# Hydrophobic patches among arginines: a minibinder for a bacterial mobilisation domain

This site posed a mixed chemical problem. Its helices and an adjoining loop presented aromatic and aliphatic side chains interspersed with arginines, so a binder had to cover greasy surface while accommodating positive charge and exposed backbone. The target was a bacterial mobilisation domain-containing protein from Magnetospira sp., possibly just one domain of it, and the binder was a helical minibinder of 86 residues.

Target sequence: MAATSTGKKPSMTYLTAEERNRYSAAAAAEGVSLSKWMNIAMEERARRRSIFRISEWRSLVQLRNQMLMAGSNINQVTRRLHVWLEDPTKRAPDAELLEMAVEDIHSTVVQLAEFMRRFTQ

Starting binder: DDDDDDDDEFIDEARDTLDRIDDPYDAFNYFESVIKATSNDDVKQIILELFISKIIDSLRESGDSEANFDVAILLVMRALLMVPLD

All structures and binding effects here were computed, so however plausible, they remain unmeasured predictions.

At the start, the binder's third helix lay against the target's loop at Ser50 to Phe52 and reached Trp57, Phe119 and Thr120. Its fourth helix covered target helices around Met67 and Met116, while its first met the target's Arg48 and Arg49. Each round swapped binder residues in the parent, the best design up to that point.

## Round 1: Arg78→Val

The binder's Arg78, in the fourth helix, had no consistent contact with the target. With valine there, the design scored far below the parent and could not be placed confidently on the target. Contacts did not explain this. Valine is a poorer helix former than arginine, so the cost may have arisen within the binder.

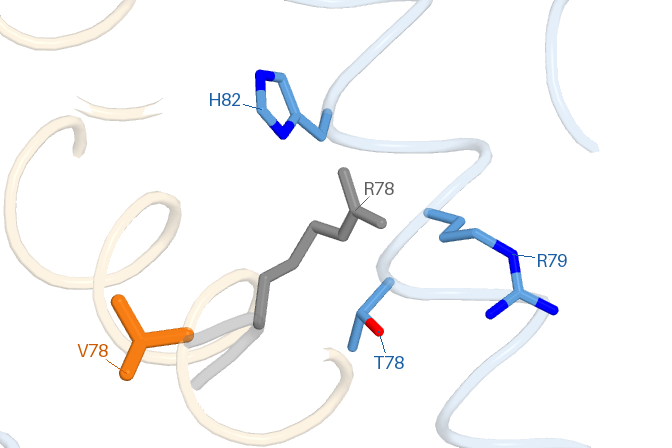
Arg78→Val near the target's Thr78, Arg79 and His82, with the old side chain gray, the new one orange and target residues blue. Each close-up shows one of several predicted models, with close polar atoms joined by dashes; the text goes by what most predictions agree on, which may be fewer bonds.

## Round 2: Leu81→Phe

Leu81, late in the fourth helix, rested on the target's Met67 and Leu68. The swap was predicted to weaken binding, and the parent stayed. Phenylalanine kept both partners and Glu49 gained a hydrogen bond to the target's Ser50, but binder Ile11, Asp12 and Ile46 all lost the target's Arg49. The larger ring may have shifted the binder without finding new surface.

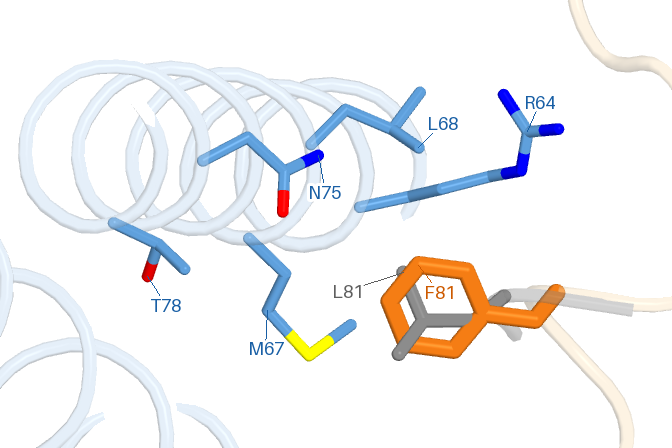
Leu81→Phe beside the target's Arg64, Met67 and Leu68.

## Round 3: Met77→Asp

Met77 extended from the fourth helix to the target's Met67 and Val109. Aspartate was expected to hurt severely, and no reliable binding arrangement emerged. A short carboxylate would probably give up water in this nonpolar patch while replacing little of the methionine's packing.

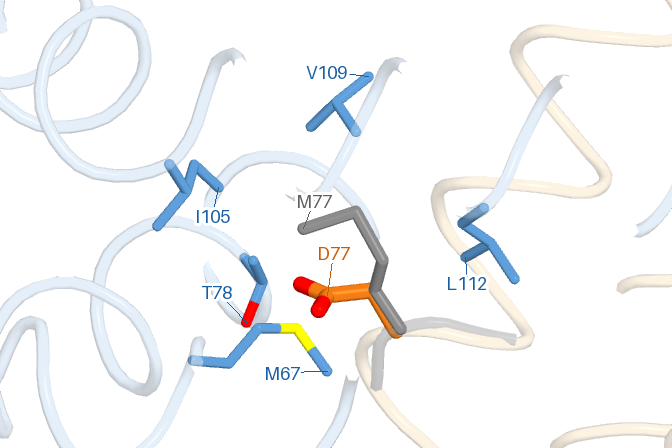
Met77→Asp with the target's Met67, Val109 and Leu112.

## Round 4: Glu49→Asp

From the third helix, Glu49 lay against the target's Ser50, Ile51, Phe52 and Trp57 and hydrogen-bonded to the backbone of Ile51 and Phe52. The variant scored far below the parent, with its position on the target uncertain. Since the charge was unchanged, length was the likely problem: one methylene less could leave the polar tip short of the loop.

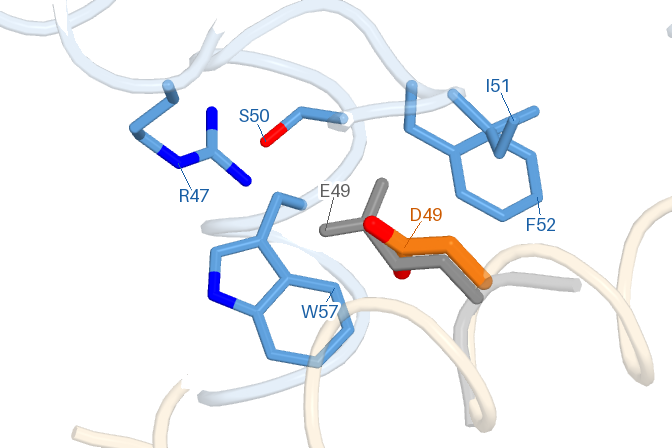
Glu49→Asp at the target's Ser50, Ile51, Phe52 and Trp57.

## Round 5: Ile56→Leu

Ile56, in the third helix, touched the target's Phe52 and Phe119. Leucine scored level with the parent and was not kept. It retained both aromatic partners and added the target's Met116, which binder Ile73 now reached too. Either aliphatic shape apparently suited this spot.

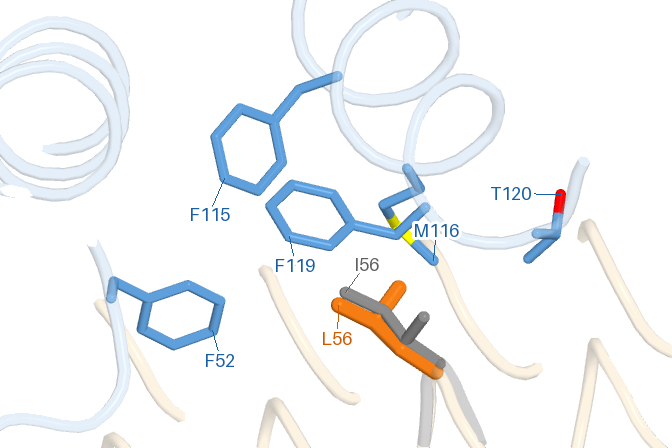
Ile56→Leu among the target's Phe52, Met116 and Phe119.

## Round 6: Arg15→Tyr

Arg15 in the first helix placed a positive charge close to the target's Arg49. The swap left predicted binding essentially unchanged, so arginine remained. Tyrosine removed the pairing of like charges but found no lasting partner. Water may already have screened much of the repulsion.

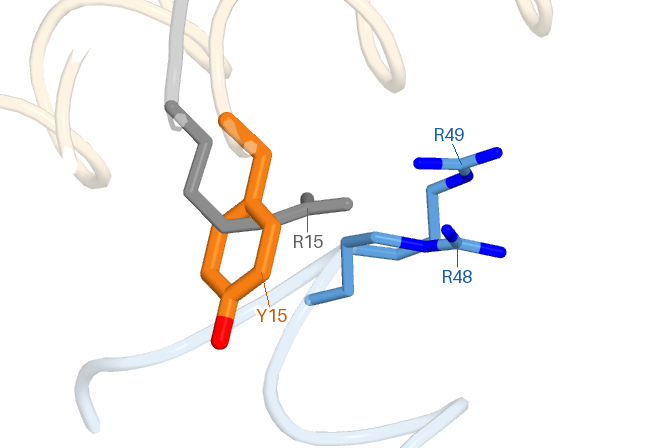
Arg15→Tyr near the target's Arg48 and Arg49.

## Round 7: Leu48→Phe and Leu81→Phe

Leu48 in the third helix leaned on the target's Trp57, and Leu81 on its Met67 and Leu68. Together the swaps were predicted to bind far more weakly, and the complex could not be modelled with confidence. The drop exceeded that of Phe81 alone, suggesting that a ring at position 48 added strain, although Phe48 was not tested by itself.

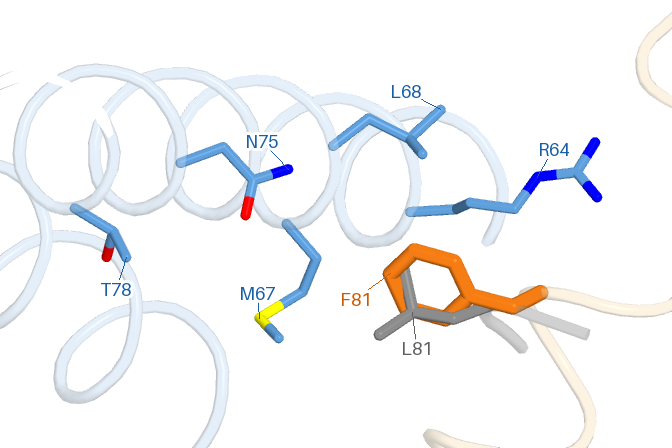
Leu81→Phe, one of the paired swaps, by the target's Arg64, Met67 and Leu68.

## Round 8: Met77→Phe and Leu85→Phe

Met77 contacted the target's Met67 and Val109, while Leu85 in the binder's tail lay on the target's Arg64. The pair scored below the parent. Phe77 traded Val109 for Leu112, and Phe85 extended onto Trp57 and Val61. Binder Ile73 and Leu80 also gained packing, but the first helix lost its hold on the target's Arg49. That loss may have outweighed the gains, though neither swap could be blamed individually.

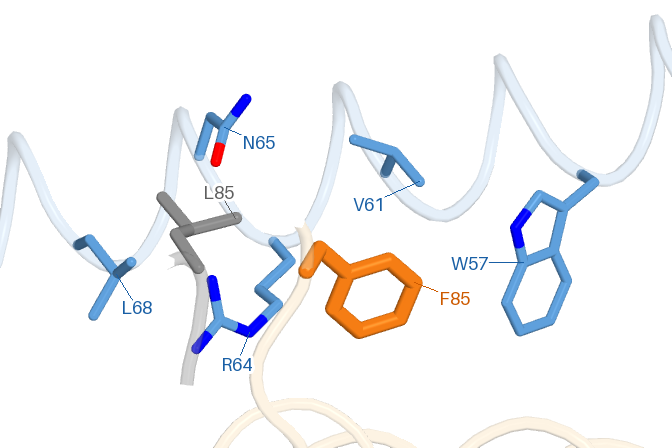
Leu85→Phe, one of the paired swaps, with the target's Trp57, Val61 and Arg64.

## Round 9: Leu48→Trp

Leu48's partner was the target's Trp57. Tryptophan in its place was expected to hurt, and its placement on the target was doubtful. Read alongside round 7, this suggested that the space beside Trp57 accommodated leucine more readily than an aromatic ring.

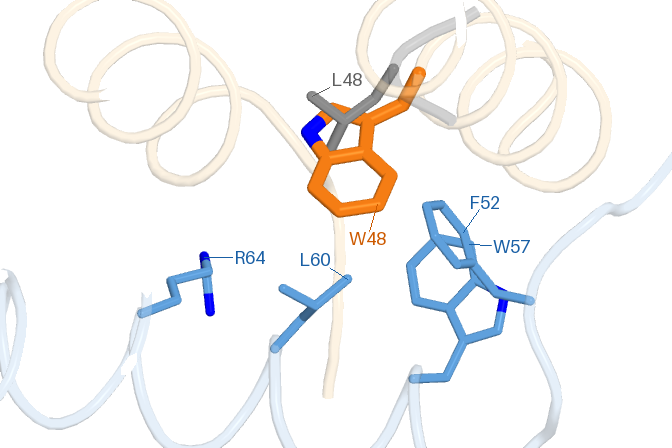
Leu48→Trp near the target's Phe52, Trp57 and Leu60.

## Round 10: Phe69→Asp

Phe69, early in the fourth helix, covered the target's Ala113, Met116 and Arg117. Predicted binding became much weaker, with no dependable model of the complex. Aspartate gave up the ring's packing and was perhaps too short to compensate by pairing with Arg117.

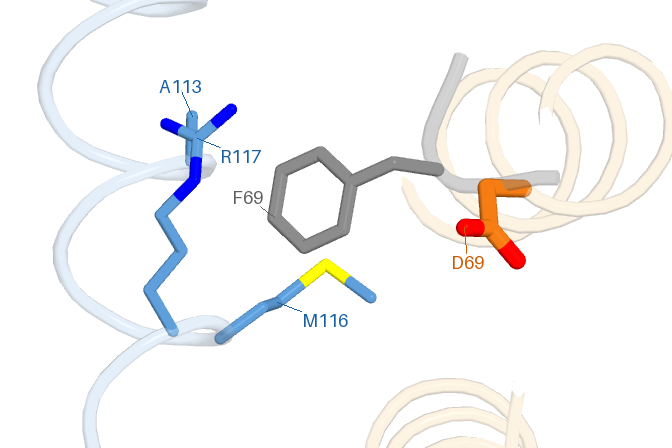
Phe69→Asp facing the target's Ala113, Met116 and Arg117.

## Round 11: Ala72→Leu

Ala72 in the fourth helix only grazed the target's Met116. The leucine variant scored below the parent. Leu72 made no persistent target contact. Instead, binder Ile55, Leu59 and Ile73 met Met116, and the first helix lost contact with the target's Arg49. The added bulk seemed to rearrange the interface rather than fill a cavity.

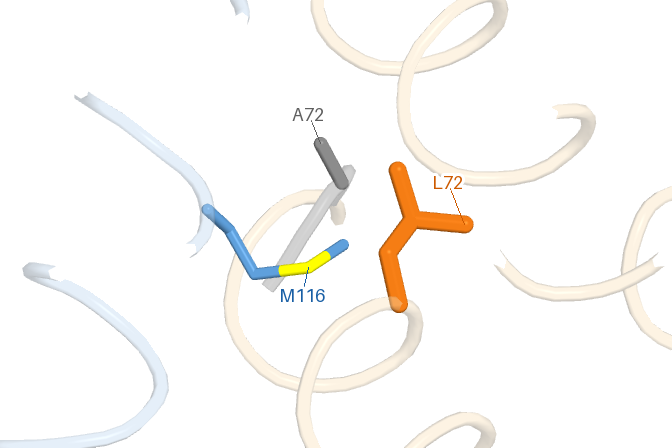
Ala72→Leu next to the target's Met116.

## Round 12: Met77→Arg and Leu80→Ile

Both residues, in the fourth helix, touched the target's Met67, with Met77 also reaching Val109 and Leu80 reaching Arg64. The combination was expected to hurt greatly and yielded no trustworthy binding geometry. Charge at position 77 was a plausible cause, as in round 3, but isoleucine's branching near the backbone could also have contributed.

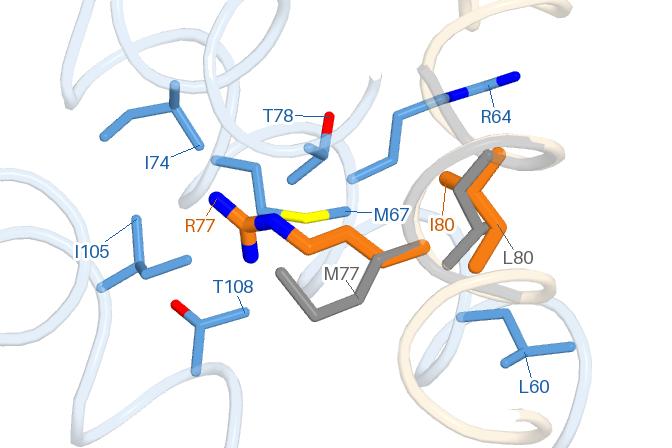
Met77→Arg and Leu80→Ile near the target's Leu60, Arg64, Met67 and Thr108.

## Round 13: Asn29→Arg

Asn29, in the second helix, had no regular partner on the target. Arginine scored about even with the parent and was set aside. It did form a salt bridge with the target's Glu86, but an ion pair at the edge of a site may barely repay the cost of shedding water and fixing a flexible side chain.

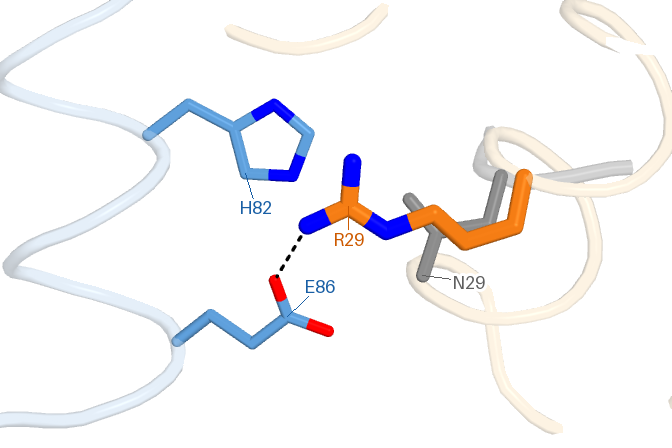
Asn29→Arg with the target's His82 and Glu86.

## Round 14: Asp26→Lys

Asp26, also in the second helix, made no sustained contact with the target. The lysine variant was predicted to bind more tightly and became the parent. Lys26 had no steady partner either, so contacts offered no explanation. Easing charge repulsion within this very acidic binder was one possibility.

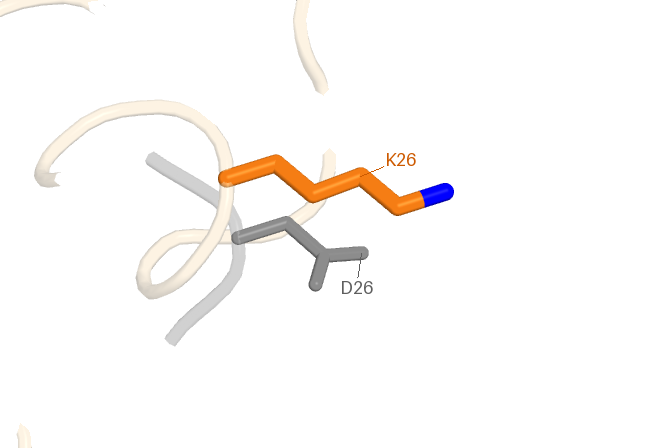
Asp26→Lys, with no target residue close enough to be drawn.

## Round 15: Glu49→Gln and Ser53→Trp

Glu49 spanned the target's Ser50 to Phe52 and Trp57, hydrogen-bonding to the loop backbone. Ser53, a helical turn away, touched only the target's Ile51. The pair scored above the parent and was carried forward with Lys26.

Gln49 still lay against Ile51, Phe52 and Trp57 and kept the hydrogen bond to Phe52's backbone. Trp53 took over the bond to Ile51's backbone and spread across the target's Arg49 to Phe52 and Phe119. Binder Leu50 moved from Ile51 to Ser50, and binder Ile11 and Ile46 released Arg49. Glutamine preserved glutamate's reach, while the indole supplied both a broad surface and a hydrogen-bond donor. That combination probably suited the loop, but neither swap was tested alone.

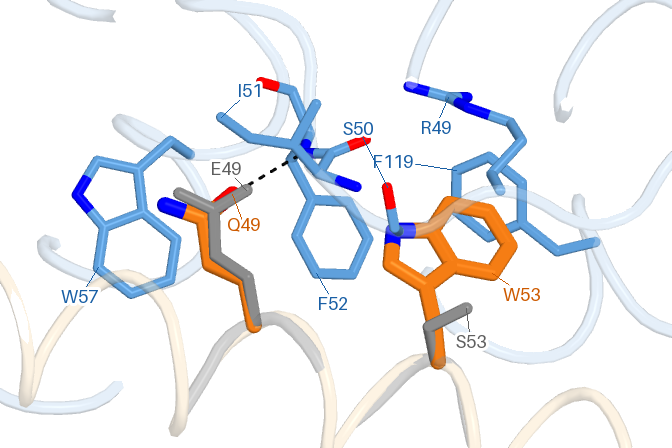
Glu49→Gln and Ser53→Trp along the target's Arg49 to Phe52, with Trp57 and Phe119.

## Round 16: Met77→Tyr

In this parent, Met77 sat against the target's Met67 and Leu112. Tyrosine was expected neither to help nor to hurt appreciably, so methionine stayed. Tyr77 kept those partners, added Val109 and Thr108, and hydrogen-bonded to Thr108. Meanwhile binder Leu48 lost the target's Trp57 and Leu80 lost its Arg64, possibly cancelling the gain. A large uncharged residue could evidently fit here.

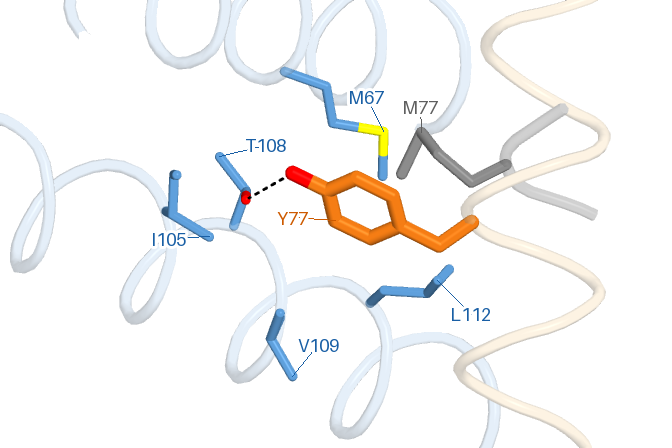
Met77→Tyr among the target's Met67, Thr108, Val109 and Leu112.

## Round 17: Phe69→Glu

Phe69 still covered the target's Ala113, Met116 and Arg117. The variant scored on a par with the parent, which was retained. Glu69 exchanged that packing for a salt bridge with Arg117. Binder Ile56, Ala72 and Ile73 gained hydrophobic contacts, while Val76 and Met77 lost some. Glutamate's extra length may explain why it was tolerated where aspartate was not, although the parent had also changed since round 10.

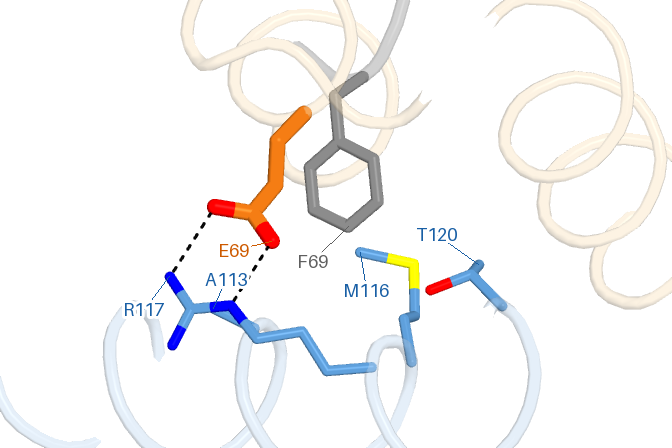
Phe69→Glu by the target's Ala113, Met116 and Arg117.

## Round 18: Ile73→Val

Ile73, in the fourth helix, rested on the target's Ala113. Trimming it to valine was expected to help, and this design became the parent. Although smaller, Val73 touched Leu112 and Met116 as well as Ala113. Removing a methyl group may have let the two helices settle closer together.

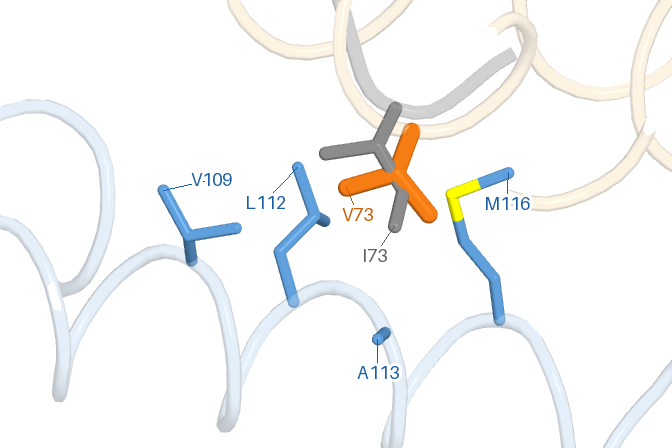
Ile73→Val against the target's Leu112, Ala113 and Met116.

## Round 19: Glu61→Ala

Glu61, late in the third helix, formed a salt bridge with the target's Arg48. Predicted binding hardly moved with alanine, and glutamate was kept. Ala61 had no stable target contact, so the lost ion pair had probably contributed little, much like the one added in round 13.

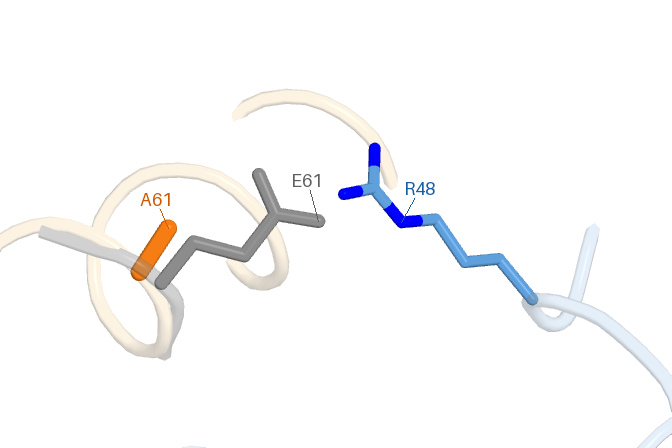
Glu61→Ala near the target's Arg48.

## The best design

The best design came from round 18 and carried Asp26→Lys, Glu49→Gln, Ser53→Trp and Ile73→Val. It scored far above the starting binder, and its interface was predicted with confidence.

Final binder: DDDDDDDDEFIDEARDTLDRIDDPYKAFNYFESVIKATSNDDVKQIILQLFIWKIIDSLRESGDSEANFDVAVLLVMRALLMVPLD

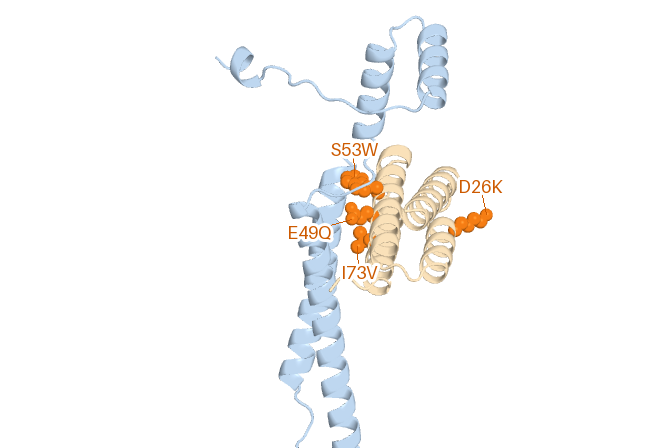
The final complex, with the target pale blue, the binder pale orange and side chains that differ from the start as orange spheres.

## What this target wants

The predictions favored an interface carried by the binder's third and fourth helices. At the target's Arg49 to Phe52 loop, they favored packing combined with backbone hydrogen bonds: a polar side chain of glutamine or glutamate length at binder position 49, with Gln49 and Trp53 the best pairing tried. Leucine suited position 48 beside the target's Trp57, and either isoleucine or leucine suited position 56 between its Phe52 and Phe119.

Along the fourth helix, the models favored well-fitted nonpolar residues: alanine at 72, valine at 73, methionine or tyrosine at 77, and leucine at 81 on the target's Met67 and Leu68. Val76 and Leu80 completed that face, though neither was varied alone. Position 69 accepted either a ring for packing or a glutamate long enough to reach the target's Arg117.

The predictions argued against aspartate at 49 or 69, charge at 77, and extra bulk at 48, 72 or 81. Adding or removing a peripheral salt bridge made little difference, and more contacts did not reliably mean tighter predicted binding. Residues without steady target contacts still mattered, with lysine favored over aspartate at 26 and arginine strongly favored over valine at 78.